# An antibody Fv against a spider retrotransposon gag domain

The starting design is an antibody Fv that lies against a largely helical surface, mainly through CDR-H2 and CDR-H3. Its target is a retrotransposon gag domain-containing protein from Araneoidea, possibly just one domain of it.

Target: MEIFNPPGVMNFSSGNVAESWKRWLQKFNNFLILSEKYRKPDATKIAMLLNFLGDEGVSIYKTFKFQENSETFPSVITKFEEYCILCKNVVFERFKFFSCSQQEGQSVDVYLTQLKTLAASCEFGDQEESLIRDRVVLGVHNRTL

Starting design: VH: QVQLVQSGAEVKKPGSSVKVSCKASGGNFSRSSFSWVRQAPGQGLEWMGWINVYYNYLNYAQKFQGRVIITADESSNTAYMELNSLKSEDTAVYYCAKLRDSDKKPYATLEPRALDIWGQGTMVTVSS VL: DIVLTQTPLSLPVSLGDQASISCRSSQSLLDSDGDSRLHWYLQKPGQSPKLLIYKASNRASGVPDRFSGSGSGTDFTLKISRVEAEDLGVYFCSQDHNNVATTFGAGTKLELK

Backbone model:
Amino acid sequence: MEIFNPPGVMNFSSGNVAESWKRWLQKFNNFLILSEKYRKPDATKIAMLLNFLGDEGVSIYKTFKFQENSETFPSVITKFEEYCILCKNVVFERFKFFSCSQQEGQSVDVYLTQLKTLAASCEFGDQEESLIRDRVVLGVHNRTL
Amino acid sequence: QVQLVQSGAEVKKPGSSVKVSCKASGGNFSRSSFSWVRQAPGQGLEWMGWINVYYNYLNYAQKFQGRVIITADESSNTAYMELNSLKSEDTAVYYCAKLRDSDKKPYATLEPRALDIWGQGTMVTVSS
Amino acid sequence: DIVLTQTPLSLPVSLGDQASISCRSSQSLLDSDGDSRLHWYLQKPGQSPKLLIYKASNRASGVPDRFSGSGSGTDFTLKISRVEAEDLGVYFCSQDHNNVATTFGAGTKLELK
Repeated sequence: MEIFNPPGVMNFSSGNVAESWKRWLQKFNNFLILSEKYRKPDATKIAMLLNFLGDEGVSIYKTFKFQENSETFPSVITKFEEYCILCKNVVFERFKFFSCSQQEGQSVDVYLTQLKTLAASCEFGDQEESLIRDRVVLGVHNRTL
Repeated sequence: QVQLVQSGAEVKKPGSSVKVSCKASGGNFSRSSFSWVRQAPGQGLEWMGWINVYYNYLNYAQKFQGRVIITADESSNTAYMELNSLKSEDTAVYYCAKLRDSDKKPYATLEPRALDIWGQGTMVTVSS
Repeated sequence: DIVLTQTPLSLPVSLGDQASISCRSSQSLLDSDGDSRLHWYLQKPGQSPKLLIYKASNRASGVPDRFSGSGSGTDFTLKISRVEAEDLGVYFCSQDHNNVATTFGAGTKLELK
């Protein structure tokens, strides 16, 4: 009995999540072709997808919203693609936020405004205000020198 | 501009197979999707299946399940359709068509779209 | 499968006439984005099909404005405000709503009286 290689681990926290998703999904679809599972009903293909994605993938899947009777394999894949694109954007915006320090000569008020602008794209949720406060404290140039 | 050029006409015997090629020039083949549609003489259009090249995702019409194999070769920018166990009722012109690019989604969505660019067609005649 | 019924199957016209072609779907073609996933193609004699209208009402690139599409859900219309000789041929509607099967209408032949 021939054993087909399943897709490996999908890392939703990688530096380029969208590229990781592309490569992973190509392997998954090749597995469906080689195992002759591509003909299965969408519900079965979705279950196989989630089984290979594991706990992290299932957790992400549970956040998806579908209209009545609109959950298909293509629509689930589209939701994961959208998630991976959004995650790439959020990670980059958070990198900009946490890398942002007060510049020489910049007032604290200008620095704070800059941090609030960056934070708007970071999806910090309930923690947004506290993270801005923490970043101000850590990023202010100490001039008590 | 995208252009699709298909392989030449073929005459086949019942029980044999045919593989039609569809070479794309212009555009971005690796981010493209292609459908195959056939038209028997004097008849309407019949969808056979489609491939998303970016994710290597396939969807076949139920009528052709088990007889059709759709593939893409990124190195030659060529899509293929192979139809097995040919019958006389498979005599038709076979078209490849590129799906419209998405306006709103990531470049490589798996949702089907209208068929924007069509190849010239390939006549396949199945006779004994 | 979703069935598309086109009427009429043959539409004789004179040049300059207004023409109207109907496509009815057995199920709603409205997707979650509010788009109706119905498309119109023209196949001129001896040629490949050409996309005219996508998502019920959007003209494809290079399509003259005398072509218009309307309708939503299950009932759709393609209208030609003034028929020209280059408009003669067979018009097909098509749907891809459920992501499982694309289907075509049987076609409407637009021909001279």

Numbering is sequential along each chain. All structures and outcomes here come from computation, and no affinity has been measured.

Heavy-chain residues 54 to 58 run along the target from Trp21 to Ile33, also reaching Phe73 and Glu81. The neighbouring framework meets target Tyr38 and Arg39, while CDR-H3 lies between target Pro74 and Ile85. The light chain touches target Gln67 and Pro74.

## Heavy-chain Tyr55Arg and Leu58Val

Tyr55 rests against target Trp21, Lys22, Leu25 and Glu81, hydrogen-bonding to Glu81 and, through a backbone interaction, Asn29. Leu58 contacts target Ile33. Replacing both is predicted to weaken binding greatly against the starting design, our first reference. No reliable pose emerges, though lost packing is a plausible cause.

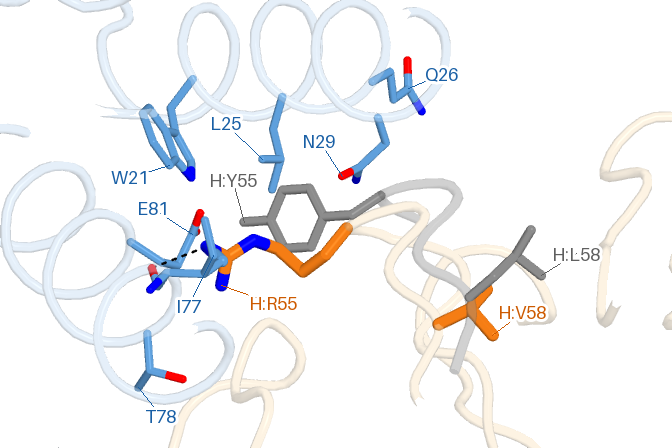
Heavy-chain Tyr55Arg and Leu58Val near target Trp21, Leu25 and Glu81, with old side chains gray, new ones orange and target residues blue. Throughout, dashed lines are the polar contacts of just the one model drawn; only those that persist from model to model count as bonds in the text.

## Heavy-chain Asn56Gln and Pro112Leu

Asn56 hydrogen-bonds to target Asn30, while Pro112 has no stable contact. This pair is predicted to strengthen binding and becomes the reference. Gln56 lies against target Gln26, and heavy-chain Leu58 and Tyr107 gain contacts with target Tyr38 and Glu82, respectively. Glutamine's extra reach may help, but Leu112, still without a stable contact, could act through loop shape.

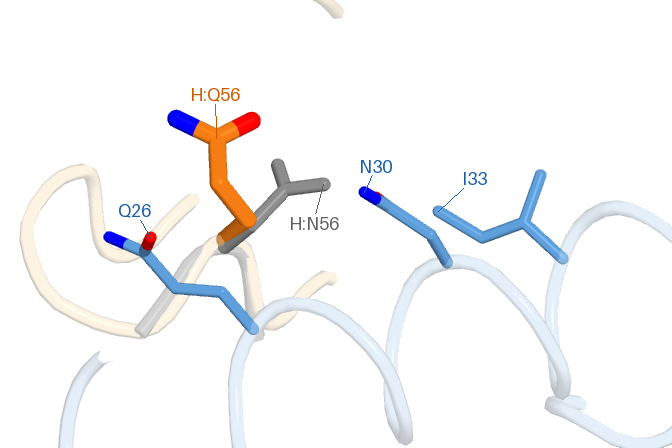
Heavy-chain Asn56Gln beside target Gln26, Asn30 and Ile33.

## Heavy-chain Tyr55Arg and Tyr57Phe

Tyr55 occupies its site by target Trp21, while Tyr57 contacts target Asn29 and Phe73 and hydrogen-bonds to Lys45. Predicted binding is far weaker with these mutations, and the placement is uncertain. Losing either the ring at 55 or the hydroxyl at 57 could be responsible.

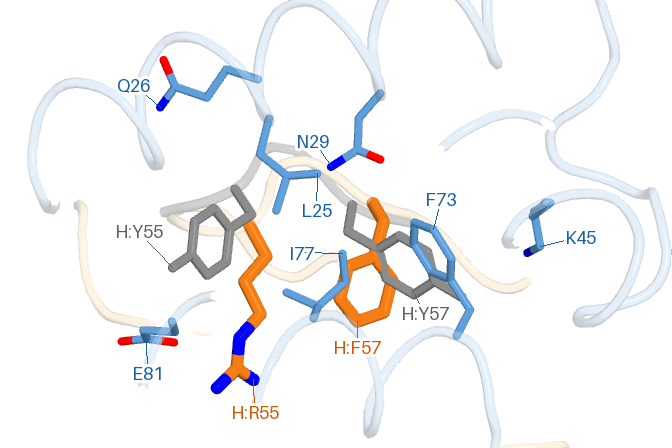
Heavy-chain Tyr55Arg and Tyr57Phe overlaid on the reference pose, near target Asn29, Lys45 and Phe73.

## Heavy-chain Asn59Gln

Asn59 only grazes target Tyr38 and Lys45. Lengthening it by a methylene is predicted to weaken binding sharply, leaving no dependable pose. Such light contacts do not explain the loss, although space may be limited here.

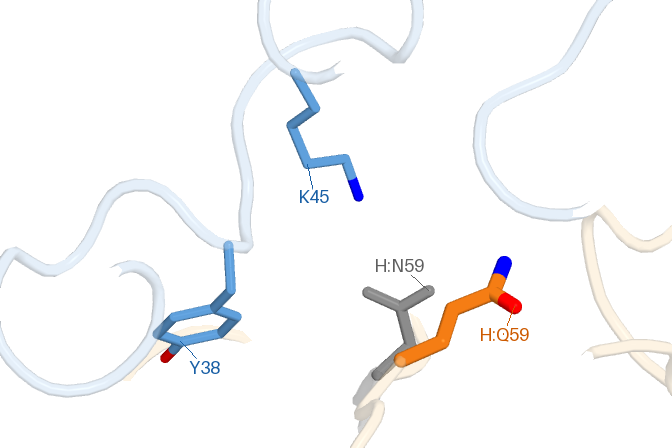
Heavy-chain Asn59Gln with target Tyr38 and Lys45.

## Heavy-chain Leu58Phe and Tyr107Phe

Leu58 sits against target Ile33 and Tyr38, and Tyr107 against target Glu81, Glu82 and Ile85. The design is predicted to bind much more weakly and cannot be placed reliably. Crowding at 58 and the missing hydroxyl at 107 are both possible reasons.

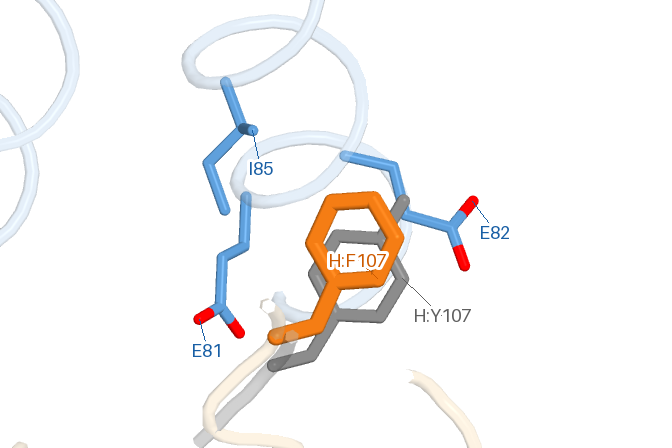
Heavy-chain Tyr107Phe beside target Glu81, Glu82 and Ile85.

## Heavy-chain Tyr55Phe and Tyr57Ser

Besides their packing, these tyrosines hydrogen-bond to target Glu81 and Lys45, respectively. Mutating them together greatly weakens predicted binding. The new contacts are uncertain, but phenylalanine lacks the hydroxyl and serine lacks the ring and reach, so both polar and nonpolar interactions may suffer.

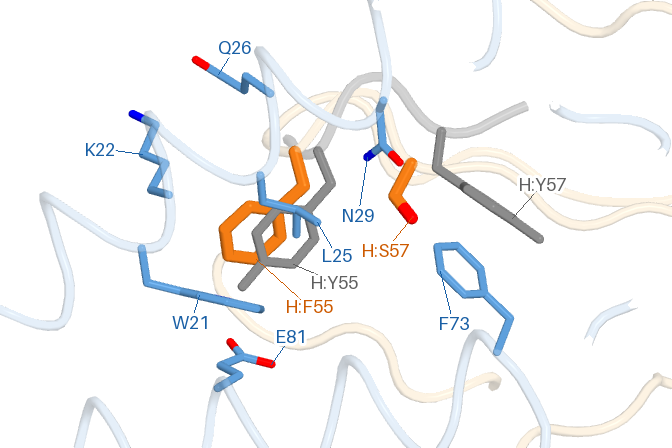
Heavy-chain Tyr55Phe and Tyr57Ser near target Trp21, Phe73 and Glu81.

## Heavy-chain Ala108Pro and light-chain Ser32Pro

Ala108 makes a backbone hydrogen bond with target Glu81, and Ser32 brushes target Gln67. The prolines are predicted to weaken binding severely, with no settled pose. Proline removes the backbone NH and restricts conformation, which could disturb either loop.

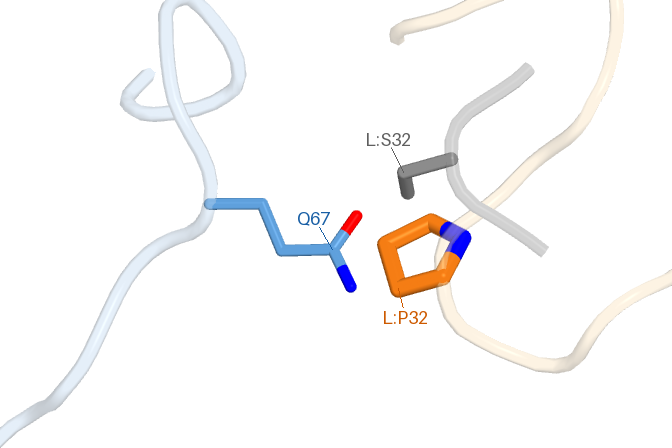
Light-chain Ser32Pro beside target Gln67.

## Heavy-chain Gln56Leu

Gln56 rests on target Gln26. Leucine here is predicted to strengthen binding and is carried into the reference. It keeps that contact, suggesting that the site rewards packing and needs no amide.

Elsewhere, heavy-chain Gln65 gains a hydrogen bond to target Tyr38, and heavy-chain Pro106 settles against target Thr78 and Glu81. Heavy-chain Leu58 loses its packing with target Tyr38, as does heavy-chain Tyr107 with target Glu81 and Glu82, so a wider adjustment may contribute.

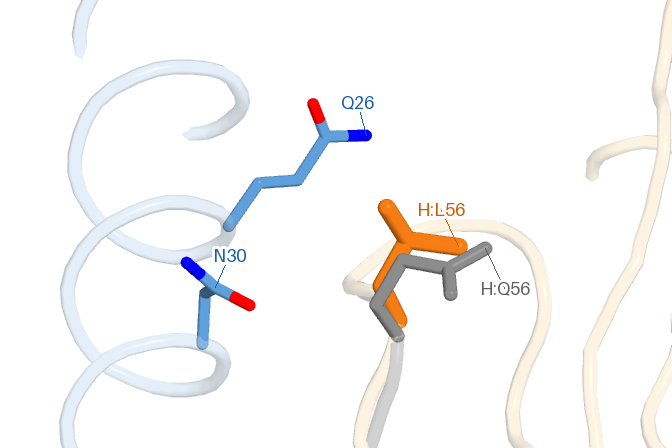
Heavy-chain Gln56Leu with target Gln26 and Asn30.

## Heavy-chain Asn59Val and Tyr107Leu

Asn59 skims target Tyr38 and Lys45, and Tyr107 now hardly reaches target Glu81. Predicted binding strengthens, making this design the reference. Val59 packs against target Tyr38 and Leu107 against target Ile85. Aliphatic side chains seem to suit these hydrophobic partners, though neither mutation can be credited alone.

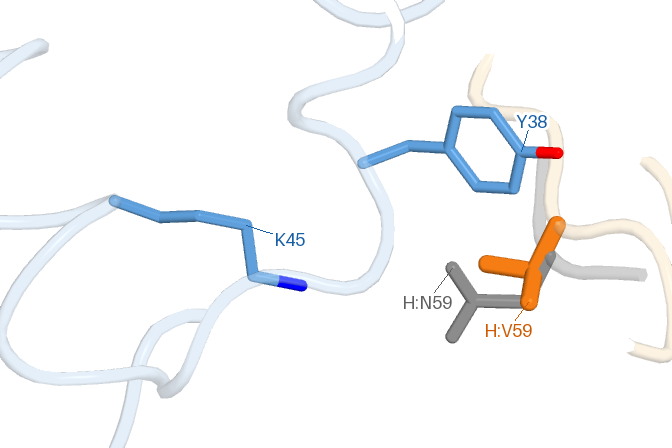
Heavy-chain Asn59Val beside target Tyr38 and Lys45.

## Heavy-chain Tyr54Arg and Tyr55Trp

Tyr54 leans on target Lys22 and has a backbone hydrogen bond with Gln26. Tyr55 keeps its original contacts, now also touching target Ile77 and hydrogen-bonding to Trp21. The pair is predicted to weaken binding greatly and gives no trustworthy pose. Arginine may be repelled by target Lys22, or tryptophan may be too large.

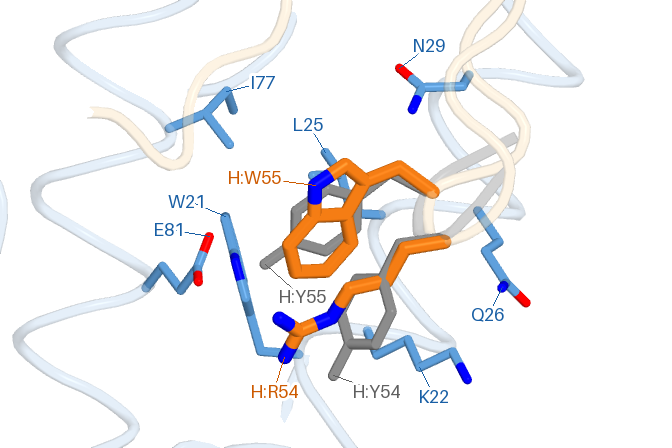
Heavy-chain Tyr54Arg and Tyr55Trp overlaid on the reference pose, near target Trp21, Lys22 and Gln26.

## Heavy-chain Tyr55Ile

Tyr55 bridges target Trp21 and Leu25 on one side and Ile77 and Glu81 on the other. With isoleucine, predicted binding is far weaker and the pose is unresolved. Hydrophobicity alone apparently cannot replace a long, flat side chain with a polar tip.

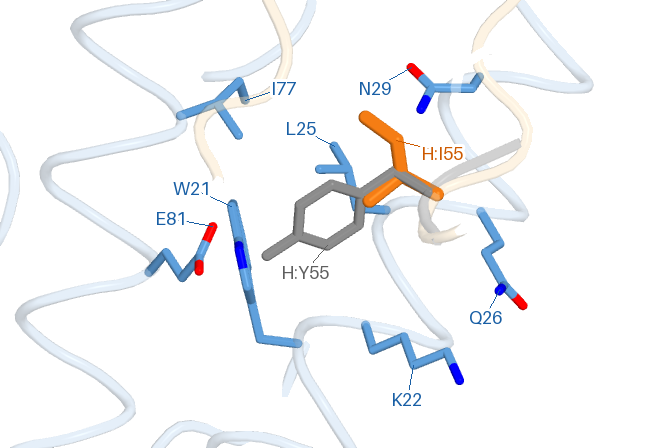
Heavy-chain Tyr55Ile overlaid on the reference pose, among target Trp21, Leu25, Ile77 and Glu81.

## Heavy-chain Leu107Tyr and Ala108Pro

Leu107 contacts target Ile85, while Ala108 lightly touches target Glu81. Restoring tyrosine and adding proline is predicted to weaken binding sharply, with no clear placement. Both designs containing Pro108 fare badly, which hints at a backbone problem without isolating it.

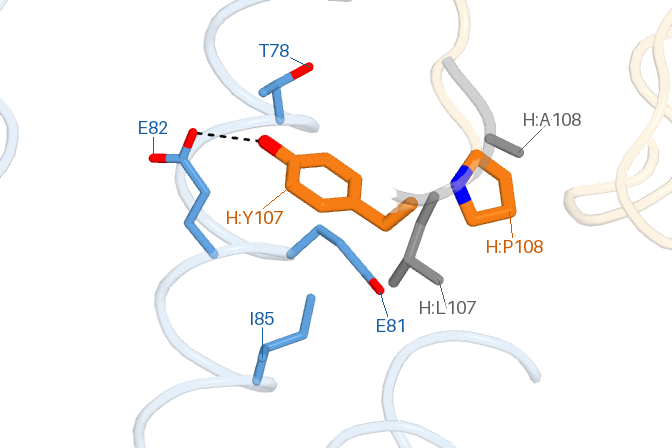
Heavy-chain Leu107Tyr and Ala108Pro near target Glu81 and Ile85.

## Heavy-chain Lys105Thr

Lys105, salt-bridged to target Glu82 in the starting design, only brushes target Thr78 in the reference. A large weakening of binding is predicted for threonine. Thr105 grazes target Glu81 and Ile85, and heavy-chain Ala108 regains its backbone hydrogen bond to Glu81. However, heavy-chain Val59 and Leu110 lose their packing with target Tyr38 and Phe73, respectively. Those losses, or removing a positive charge near an acidic patch, may account for the result.

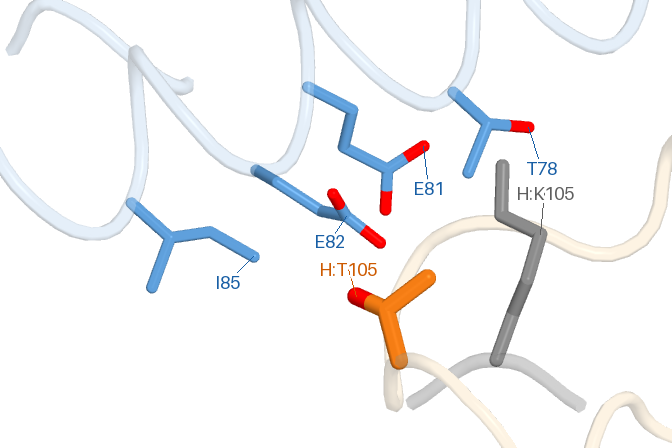
Heavy-chain Lys105Thr with target Thr78, Glu81, Glu82 and Ile85.

## Heavy-chain Tyr55Arg

Tyr55, hydrogen-bonded to target Trp21 and Glu81, now becomes arginine with no accompanying mutation. This is predicted to weaken binding greatly, and no credible pose results. Any attraction to target Glu81 seems unable to compensate for the lost tyrosine, so this mutation could suffice to explain the earlier Arg55 designs.

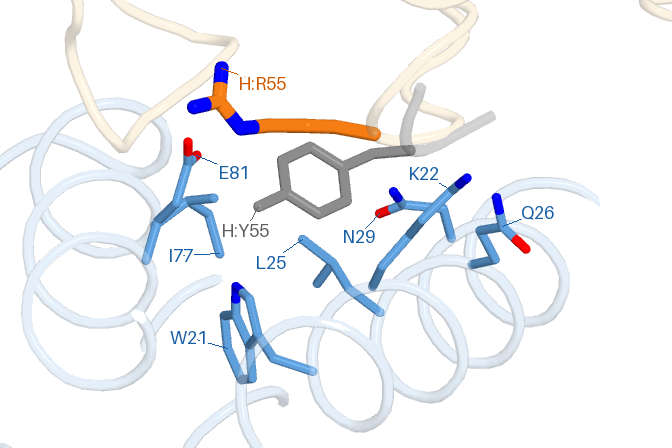
Heavy-chain Tyr55Arg overlaid on the reference pose, near target Trp21, Lys22 and Glu81.

## Heavy-chain Leu107Lys and Thr109His

Leu107 lies on target Ile85, and Thr109 just reaches target Thr78. Modelled binding becomes much weaker, and the new contacts cannot be assigned. Lysine may be a poor partner for isoleucine, or histidine may crowd the loop.

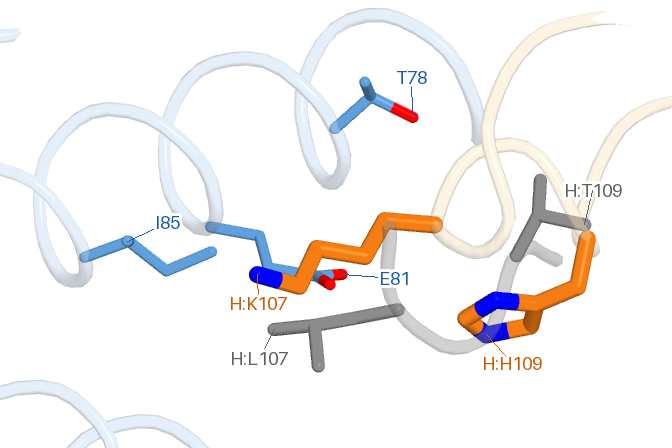
Heavy-chain Leu107Lys and Thr109His overlaid on the reference pose, beside target Thr78, Glu81 and Ile85.

## Heavy-chain Tyr54Leu and Tyr57Arg

Tyr54 meets target Lys22 and Gln26, while Tyr57 meets target Asn29, Lys45 and Phe73. Together the mutations are predicted to weaken binding severely, leaving the pose in doubt. Lost aromatic packing may matter, as may a positive charge beside target Lys45.

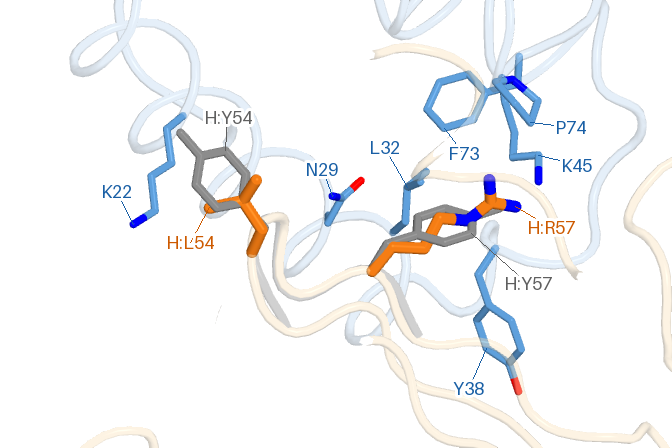
Heavy-chain Tyr54Leu and Tyr57Arg overlaid on the reference pose, near target Lys22, Lys45 and Phe73.

## The final design and what the target favors

The best design carries heavy-chain Asn56Leu, Asn59Val, Tyr107Leu and Pro112Leu. It is predicted to bind far more strongly than the starting design, with moderate confidence in the modelled interface.

Final design: VH: QVQLVQSGAEVKKPGSSVKVSCKASGGNFSRSSFSWVRQAPGQGLEWMGWINVYYLYLVYAQKFQGRVIITADESSNTAYMELNSLKSEDTAVYYCAKLRDSDKKPLATLELRALDIWGQGTMVTVSS VL: DIVLTQTPLSLPVSLGDQASISCRSSQSLLDSDGDSRLHWYLQKPGQSPKLLIYKASNRASGVPDRFSGSGSGTDFTLKISRVEAEDLGVYFCSQDHNNVATTFGAGTKLELK

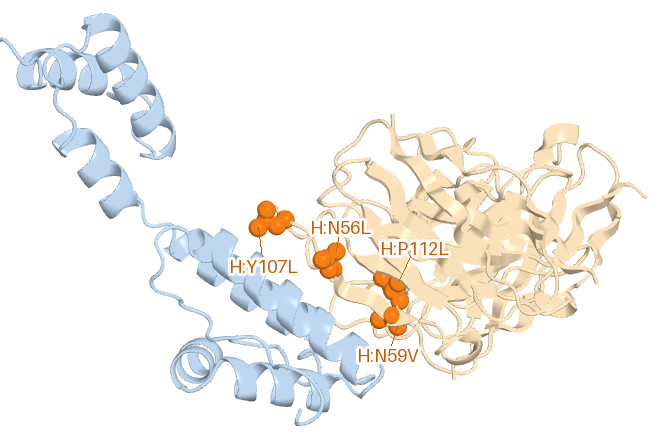
The final complex, with the target pale blue, the binder pale orange and side chains that differ from the start as orange spheres.

The predictions favor an interface centred on CDR-H2. The clearest preference is for heavy-chain Tyr55, which combines ring packing with hydrogen bonds to target Trp21 and Glu81. Heavy-chain Tyr54, Tyr57 and Leu58 also look worth keeping, although they were only mutated in pairs.

Around this core, aliphatic side chains are favored: leucine at heavy-chain 56 against target Gln26 and, tested jointly, valine at 59 and leucine at 107 against target Tyr38 and Ile85. Lysine is preferred to threonine at heavy-chain 105. Further support comes from positions never varied, including heavy-chain Leu110 on target Phe73, Pro74 and Ile77, and heavy-chain Tyr60, Gln62 and Gln65 along the target loop from Glu36 to Arg39.

In the heavy chain, the predictions argue directly against arginine or isoleucine at 55 and glutamine at 59. More tentatively, they discourage proline at 108, larger rings at 55 or 58, and new positive charges at 54, 57 or 107.